# Reading substitutions in a minibinder against a bacterial metal-chelating protein

The target is a bacterial zinc/iron-chelating domain-containing protein, or possibly one domain of it. Its binding site spans loops, short strand segments and helices, mixing aromatic, aliphatic and charged side chains.

Target: MGSEDRCAELFSCTLCGDCCKGFGGTYLTEADIVAIARYIGVSTQRLKADYTCKSGQRRVIAQGDNGYCIFWDKVCTIHPVKPRMCRQWPFIPGVLVDVANWHAMAASCPGMNTDVPDRKITECVKRSLQT

Starting binder, 94 residues: SKKDLEDIMELFKQFKGILNSDLSLDDRAETALELIGMIYKVFVRAGFKDKKRAKKVEKNLEKLAKLVDNPDAKDEAISIADEAYRLVEEEKNN

A model of the two together, with the target as the first chain:
Amino acid sequence: MGSEDRCAELFSCTLCGDCCKGFGGTYLTEADIVAIARYIGVSTQRLKADYTCKSGQRRVIAQGDNGYCIFWDKVCTIHPVKPRMCRQWPFIPGVLVDVANWHAMAASCPGMNTDVPDRKITECVKRSLQT
Amino acid sequence: SKKDLEDIMELFKQFKGILNSDLSLDDRAETALELIGMIYKVFVRAGFKDKKRAKKVEKNLEKLAKLVDNPDAKDEAISIADEAYRLVEEEKNN
Repeated sequence: MGSEDRCAELFSCTLCGDCCKGFGGTYLTEADIVAIARYIGVSTQRLKADYTCKSGQRRVIAQGDNGYCIFWDKVCTIHPVKPRMCRQWPFIPGVLVDVANWHAMAASCPGMNTDVPDRKITECVKRSLQT
Repeated sequence: SKKDLEDIMELFKQFKGILNSDLSLDDRAETALELIGMIYKVFVRAGFKDKKRAKKVEKNLEKLAKLVDNPDAKDEAISIADEAYRLVEEEKNN
């Protein structure tokens, strides 16, 4: 990150847990499955069976009975190996389609800074997705 | 609240824009799924007065979550999102 690059000011997670609660799910790549299984000490077969479910043709993280991600327990218990979708948030491709997404997303994510020019938001998201 | 319902309507517009975008299938599916999650959070916060309407919107969100990774289901997903948008609009106006 260059010395004049202020992309780090766009997002600072407040650990509110809102992204771990609710509906929709989080897709898991094969790399995510391997990393999480290794971290919690189970086989990938066990992880798939006990900690994921299908949504359409893809696997998502299972939800606990309380409506939270199965790995949420007052904190994300897999934070060091959280899935790619969680690591990318809020720097997602939808912002590049329409920067209005950033502003709509900020309504439910307190860590997002909307007091930044749209062009800068777009530049930072693009850079984040290229890495 | 009325603001929450307006936010849901804007999020549905963004959802349809994502489905119609040039993104790869993986990027479209992931972004669309994230938007469904956000819609659901605002939907719960909004507190629909009409419980039958609320159940229909919730069911539509469940259907959308299972369809967004299927490129052959784009027209169906848009149709479901349009129905949900209309139901939210009705809730806002009543």

All structures and changes in binding here come from computation, not measurement. Every substitution is in the binder, and each variant is built on and compared with the working design, the best so far.

## D to I at position 27, L to N at 33, I to D at 36

Q: In binder helix 2, D27 touches target P93, L33 lies against target G24, G25 and Y27, and I36 meets target F23. Would swapping the working design for this variant improve predicted binding?

A: No, it's a lateral change. I27 keeps P93, N33 hydrogen-bonds to the G25 backbone, and D36 only grazes F23. The new bond may offset contacts lost here and elsewhere.

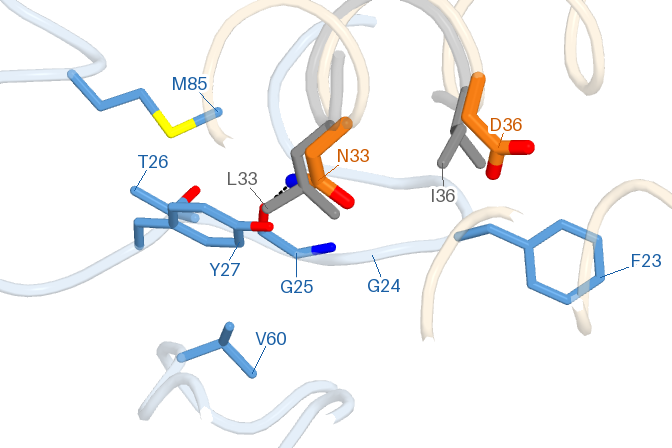
L to N at 33 and I to D at 36 near target F23, G25 and Y27, with old side chains gray, new ones orange and target residues blue. Dashes in these pictures mark polar contacts in a single prediction; some don't hold up in repeat predictions, and the text doesn't count them.

## K to I at position 41

Q: K41, in helix 2, rests against target D18. Is the variant predicted to bind less or more avidly?

A: More avidly, and it becomes the working design. I41 keeps D18 and adds target S108. Lysine makes no salt bridge here, so a compact nonpolar side chain probably fits at less cost than a charged one.

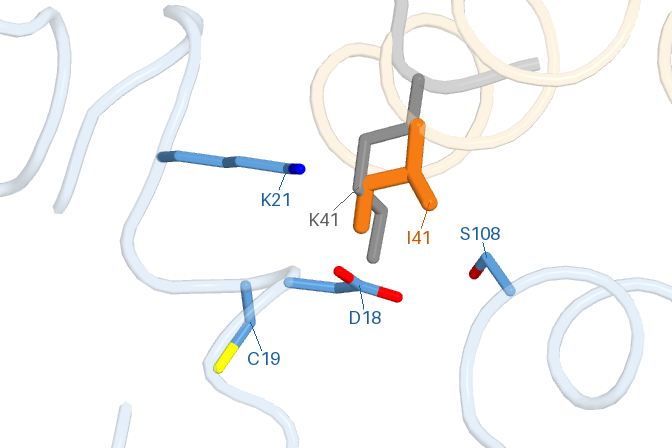
K to I at 41, with target D18 and S108.

## D to Y at position 7

Q: D7, in helix 1, touches target A107. Before I order this variant, does the substitution hurt predicted binding?

A: Yes, it suffers. Y7 still reaches only A107, while binder Q14 loses its hydrogen bond to the target N101 backbone. The ring may disturb the helix without adding useful contact.

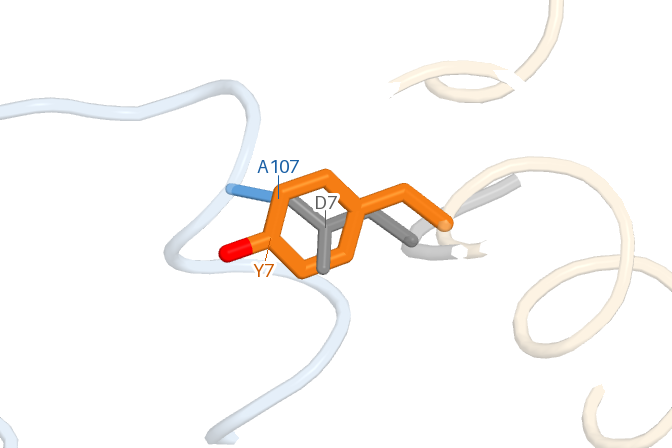
D to Y at 7, with target A107.

## E to S at position 30

Q: E30, in helix 2, contacts target Y27 and M85 and forms a salt bridge with target R84. What does serine do to modelled binding?

A: Nothing notable. S30 retains only M85, which suggests the salt bridge adds little net benefit.

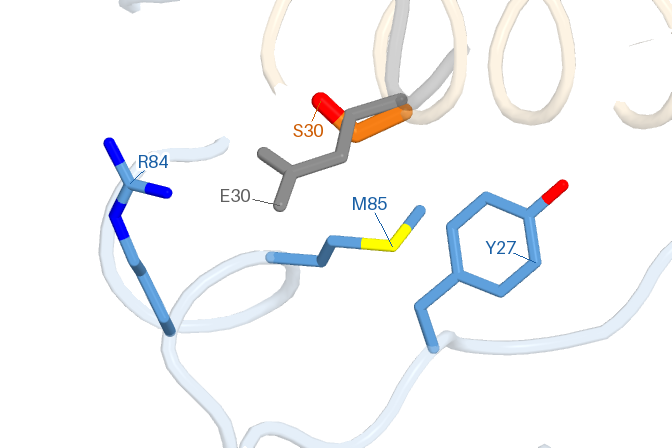
E to S at 30, with target Y27, R84 and M85.

## L to Y at position 61

Q: L61, in helix 3, leans on target F23. Is the variant predicted to be better, worse or the same?

A: The same. Y61 stays against F23, and binder G37 gains a backbone hydrogen bond to that residue, with no evident payoff.

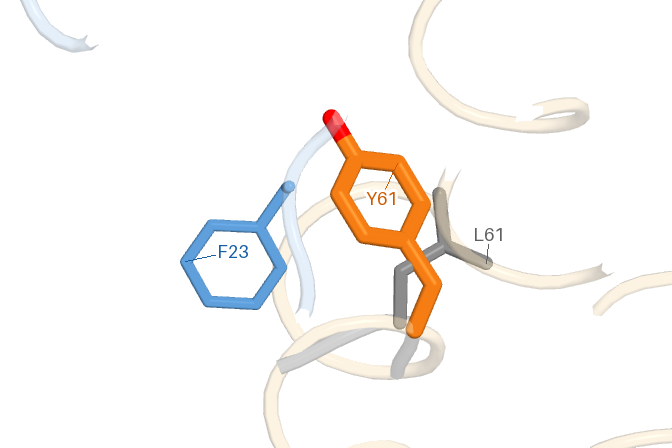
L to Y at 61, with target F23.

## L to F at position 61

Q: The working design still has L61 against target F23. Would phenylalanine improve predicted binding?

A: No, this is a sideways move. F61 keeps the contact, so leucine apparently covers F23 as usefully as either ring.

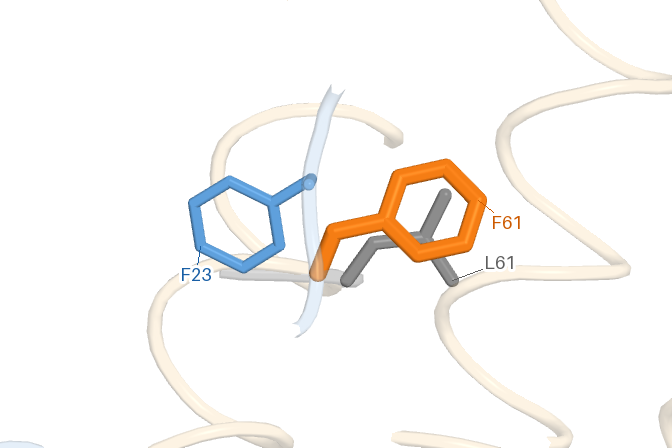
L to F at 61, with target F23.

## K to S at position 66

Q: K66, in helix 3, only brushes target S55 and G56. Is the variant expected to bind less or more avidly?

A: About equally. S66 is just as peripheral, which likely explains the tolerance, though binder D69 gains contact with G56.

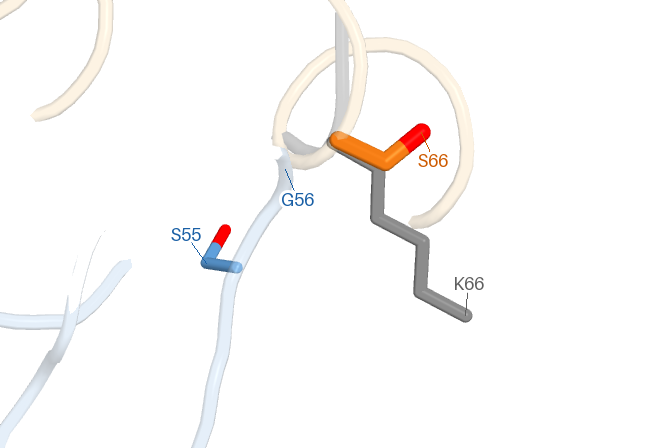
K to S at 66, with target S55 and G56.

## D to E at position 26, G to I at 37, V to Y at 68

Q: In helix 2, D26 forms a salt bridge with target R58 and G37 grazes target F23. V68, in helix 3, skims target Y27. Do these substitutions hurt predicted binding?

A: Yes, binding suffers. E26 keeps the bridge, but I37 and Y68 make only glancing contacts, and binder Q14, E30 and L33 each lose an interaction. Added bulk may unseat the binder, though no single substitution can be blamed.

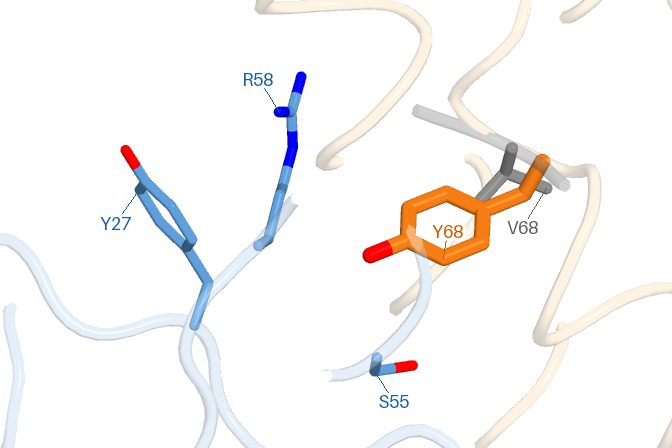
V to Y at 68, with target Y27, S55 and R58.

## S to L at position 21

Q: S21, in the loop between helices 1 and 2, touches target V97. What does leucine do to computed binding?

A: It weakens binding sharply. L21 touches V97, but binder L23 loses that contact, Q14 its bond to the target N101 backbone, and L33 its contact with target G25. Leucine probably crowds a loop that needs a small residue.

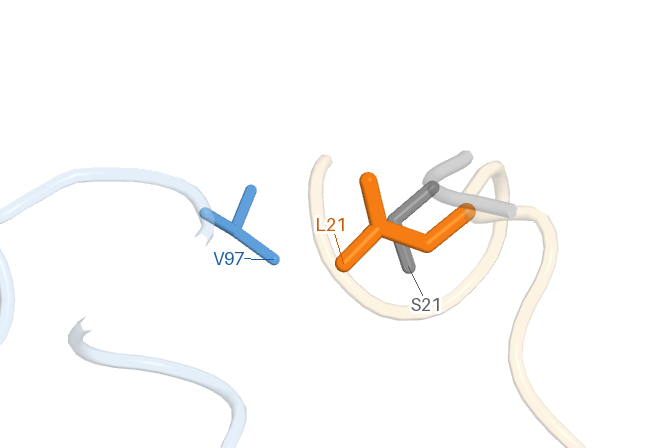
S to L at 21, with target V97.

## L to A at position 11, E to H at 34, M to R at 38

Q: L11, in helix 1, contacts target A104. In helix 2, E34 meets target M85 and W89, and M38 meets target W89, M105 and S108. Is predicted binding better, worse or the same?

A: Better, and all three substitutions carry forward. A11 nearly leaves A104, H34 adds target I92, and R38 keeps methionine's partners while hydrogen-bonding to the S108 side chain and backbone. Binder T31 also bonds to the target G94 backbone. Histidine may suit this nonpolar patch better than glutamate, and arginine offers both packing and polar bonds, but the credit cannot be divided.

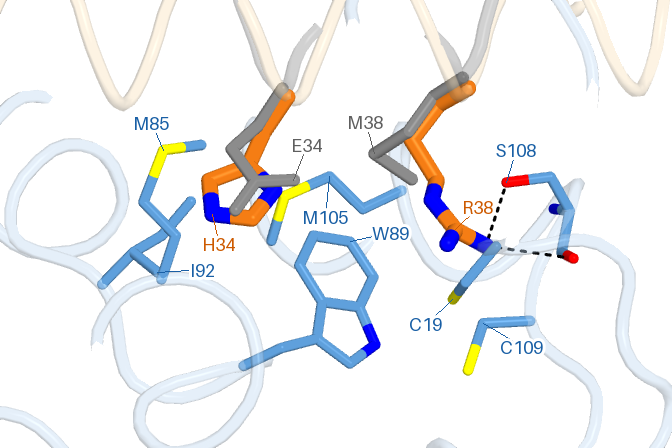
M to R at 38 and E to H at 34, with target M85, W89, I92 and S108.

## V to S at position 42

Q: V42, in helix 2, sits against target A107 and S108. Would serine improve predicted binding?

A: No, it's a lateral change. S42 hardly reaches S108, so valine's packing here seems dispensable.

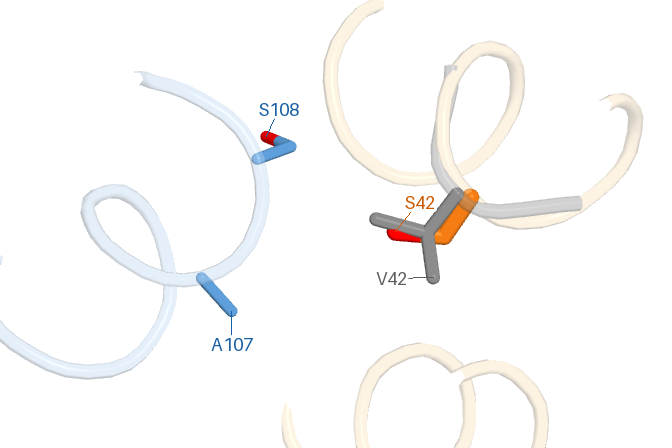
V to S at 42, with target A107 and S108.

## Q to R at position 14

Q: Q14, in helix 1, contacts target A100 and N101 and hydrogen-bonds to the N101 backbone. Is the variant predicted to bind less or more avidly?

A: More avidly, making it the new working design. R14 gives up that bond but forms a salt bridge with target D98 and lies along A100, N101 and A104. Its length and positive charge likely suit this stretch.

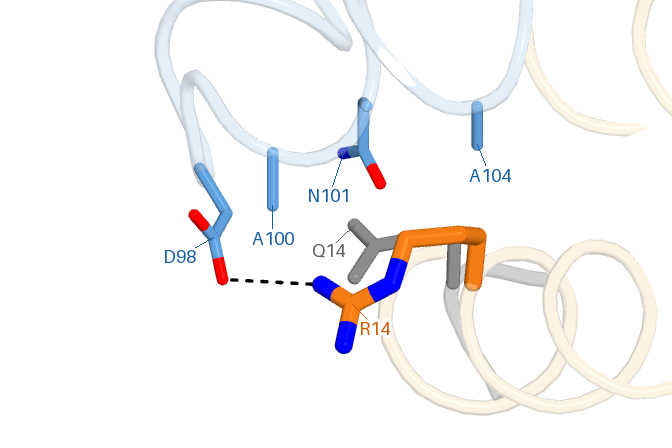
Q to R at 14, with target D98, A100, N101 and A104.

## D to K at position 27

Q: D27, in helix 2, rests on target P93. Does reversing its charge hurt predicted binding?

A: No, it's essentially neutral. K27 keeps the contact, and charge probably matters little beside an uncharged proline.

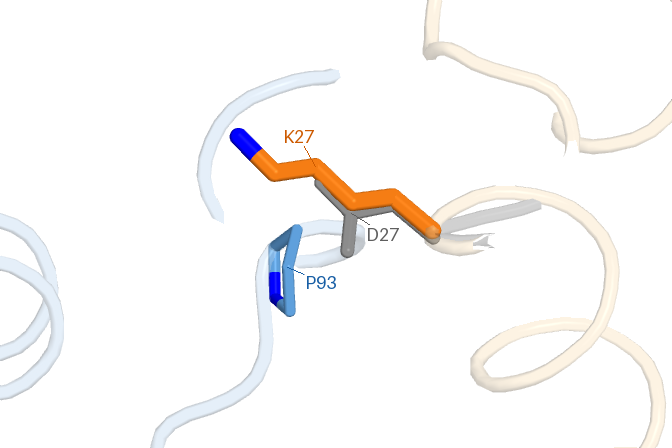
D to K at 27, with target P93.

## I to Y at position 18, I to L at 36, L to E at 61

Q: I18, in helix 1, contacts target G94 and V97. I36 grazes target F23, and L61 lies against it. What do these substitutions do to modelled binding?

A: They weaken it greatly. Y18 trades V97 for a hydrogen bond to target N101, L36 stays marginal, and E61 puts a charge against F23. Binder D69 also loses its salt bridge to target R58, although E30 gains one. Poorer nonpolar packing is a plausible cause, but no substitution is tested alone.

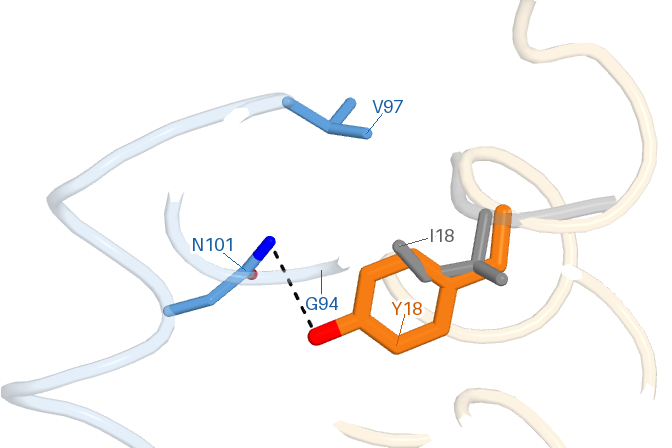
I to Y at 18, with target G94, V97 and N101.

## H to D at position 34, R to M at 38, I to K at 41

Q: H34 contacts target M85, W89 and I92. R38 lies on target W89 and bonds to target S108, while I41 meets target D18 and S108. Is predicted binding better, worse or the same?

A: Worse. D34 keeps only W89, and M38 touches target A104, M105 and S108 without hydrogen bonds. K41 still reaches D18 and S108 and adds target C19, so isoleucine's earlier advantage may lie in its nonpolar character. Any of the three could contribute.

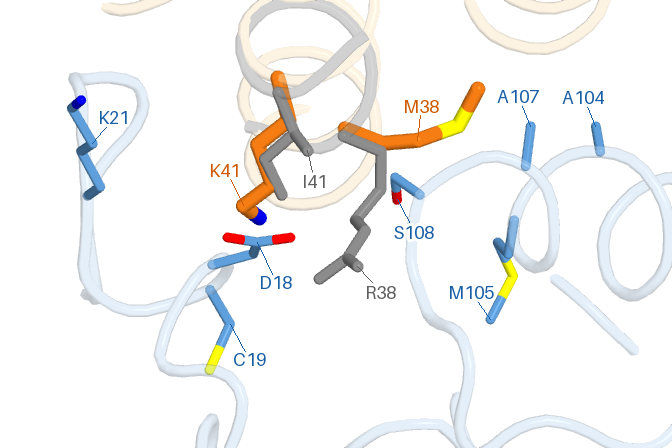
R to M at 38 and I to K at 41, with target D18, M105 and S108.

## L to R at position 33, H to K at 34, R to A at 38

Q: L33 covers target G24, G25, Y27 and M85, H34 spans target M85, W89 and I92, and R38 contacts target W89 and bonds to S108. Would this variant improve predicted binding?

A: No, it comes out about level. R33 hydrogen-bonds to target S55 and the G25 backbone, K34 keeps M85 and W89, and A38 scarcely reaches S108. The new bonds may compensate for those lost, so R38 is not indispensable in every setting.

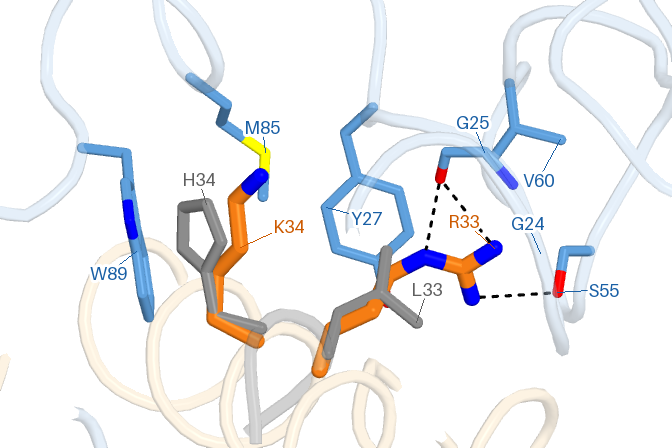
L to R at 33 and H to K at 34, with target G25, S55, M85 and W89.

## What this target wants

The best design carries L to A at position 11, Q to R at 14, E to H at 34, M to R at 38 and K to I at 41. Its modelled interface is confident, and it is predicted to bind far better than the start.

Final binder: SKKDLEDIMEAFKRFKGILNSDLSLDDRAETALHLIGRIYIVFVRAGFKDKKRAKKVEKNLEKLAKLVDNPDAKDEAISIADEAYRLVEEEKNN

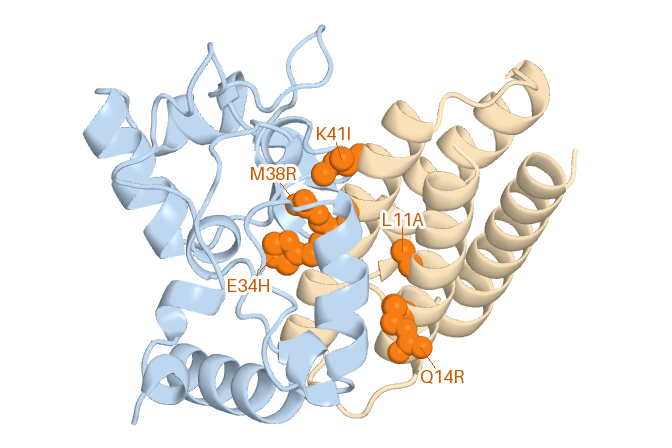
The final complex, with the target pale blue, the binder pale orange and side chains that differ from the start as orange spheres.

Binder helix 2 carries most of the interface, flanked by helices 1 and 3. The clearest preferences in the predictions are a long, positive side chain at 14, facing target D98, and a compact nonpolar one at 41, beside target D18 and S108. They also favor H34 against target M85, W89 and I92 with R38 bonding to S108, though only as a package with A11.

The predictions favor keeping position 21 small beside target V97 and, less certainly, keeping I18 there too, with leucine or an aromatic at 61 against target F23. Positions 27, 30, 42 and 66 tolerate the substitutions tried. What they advise against is bulk at 7 or 21 and, more tentatively because these come in combinations, bulk at 18, 37 or 68 and acidic side chains at 34 or 61.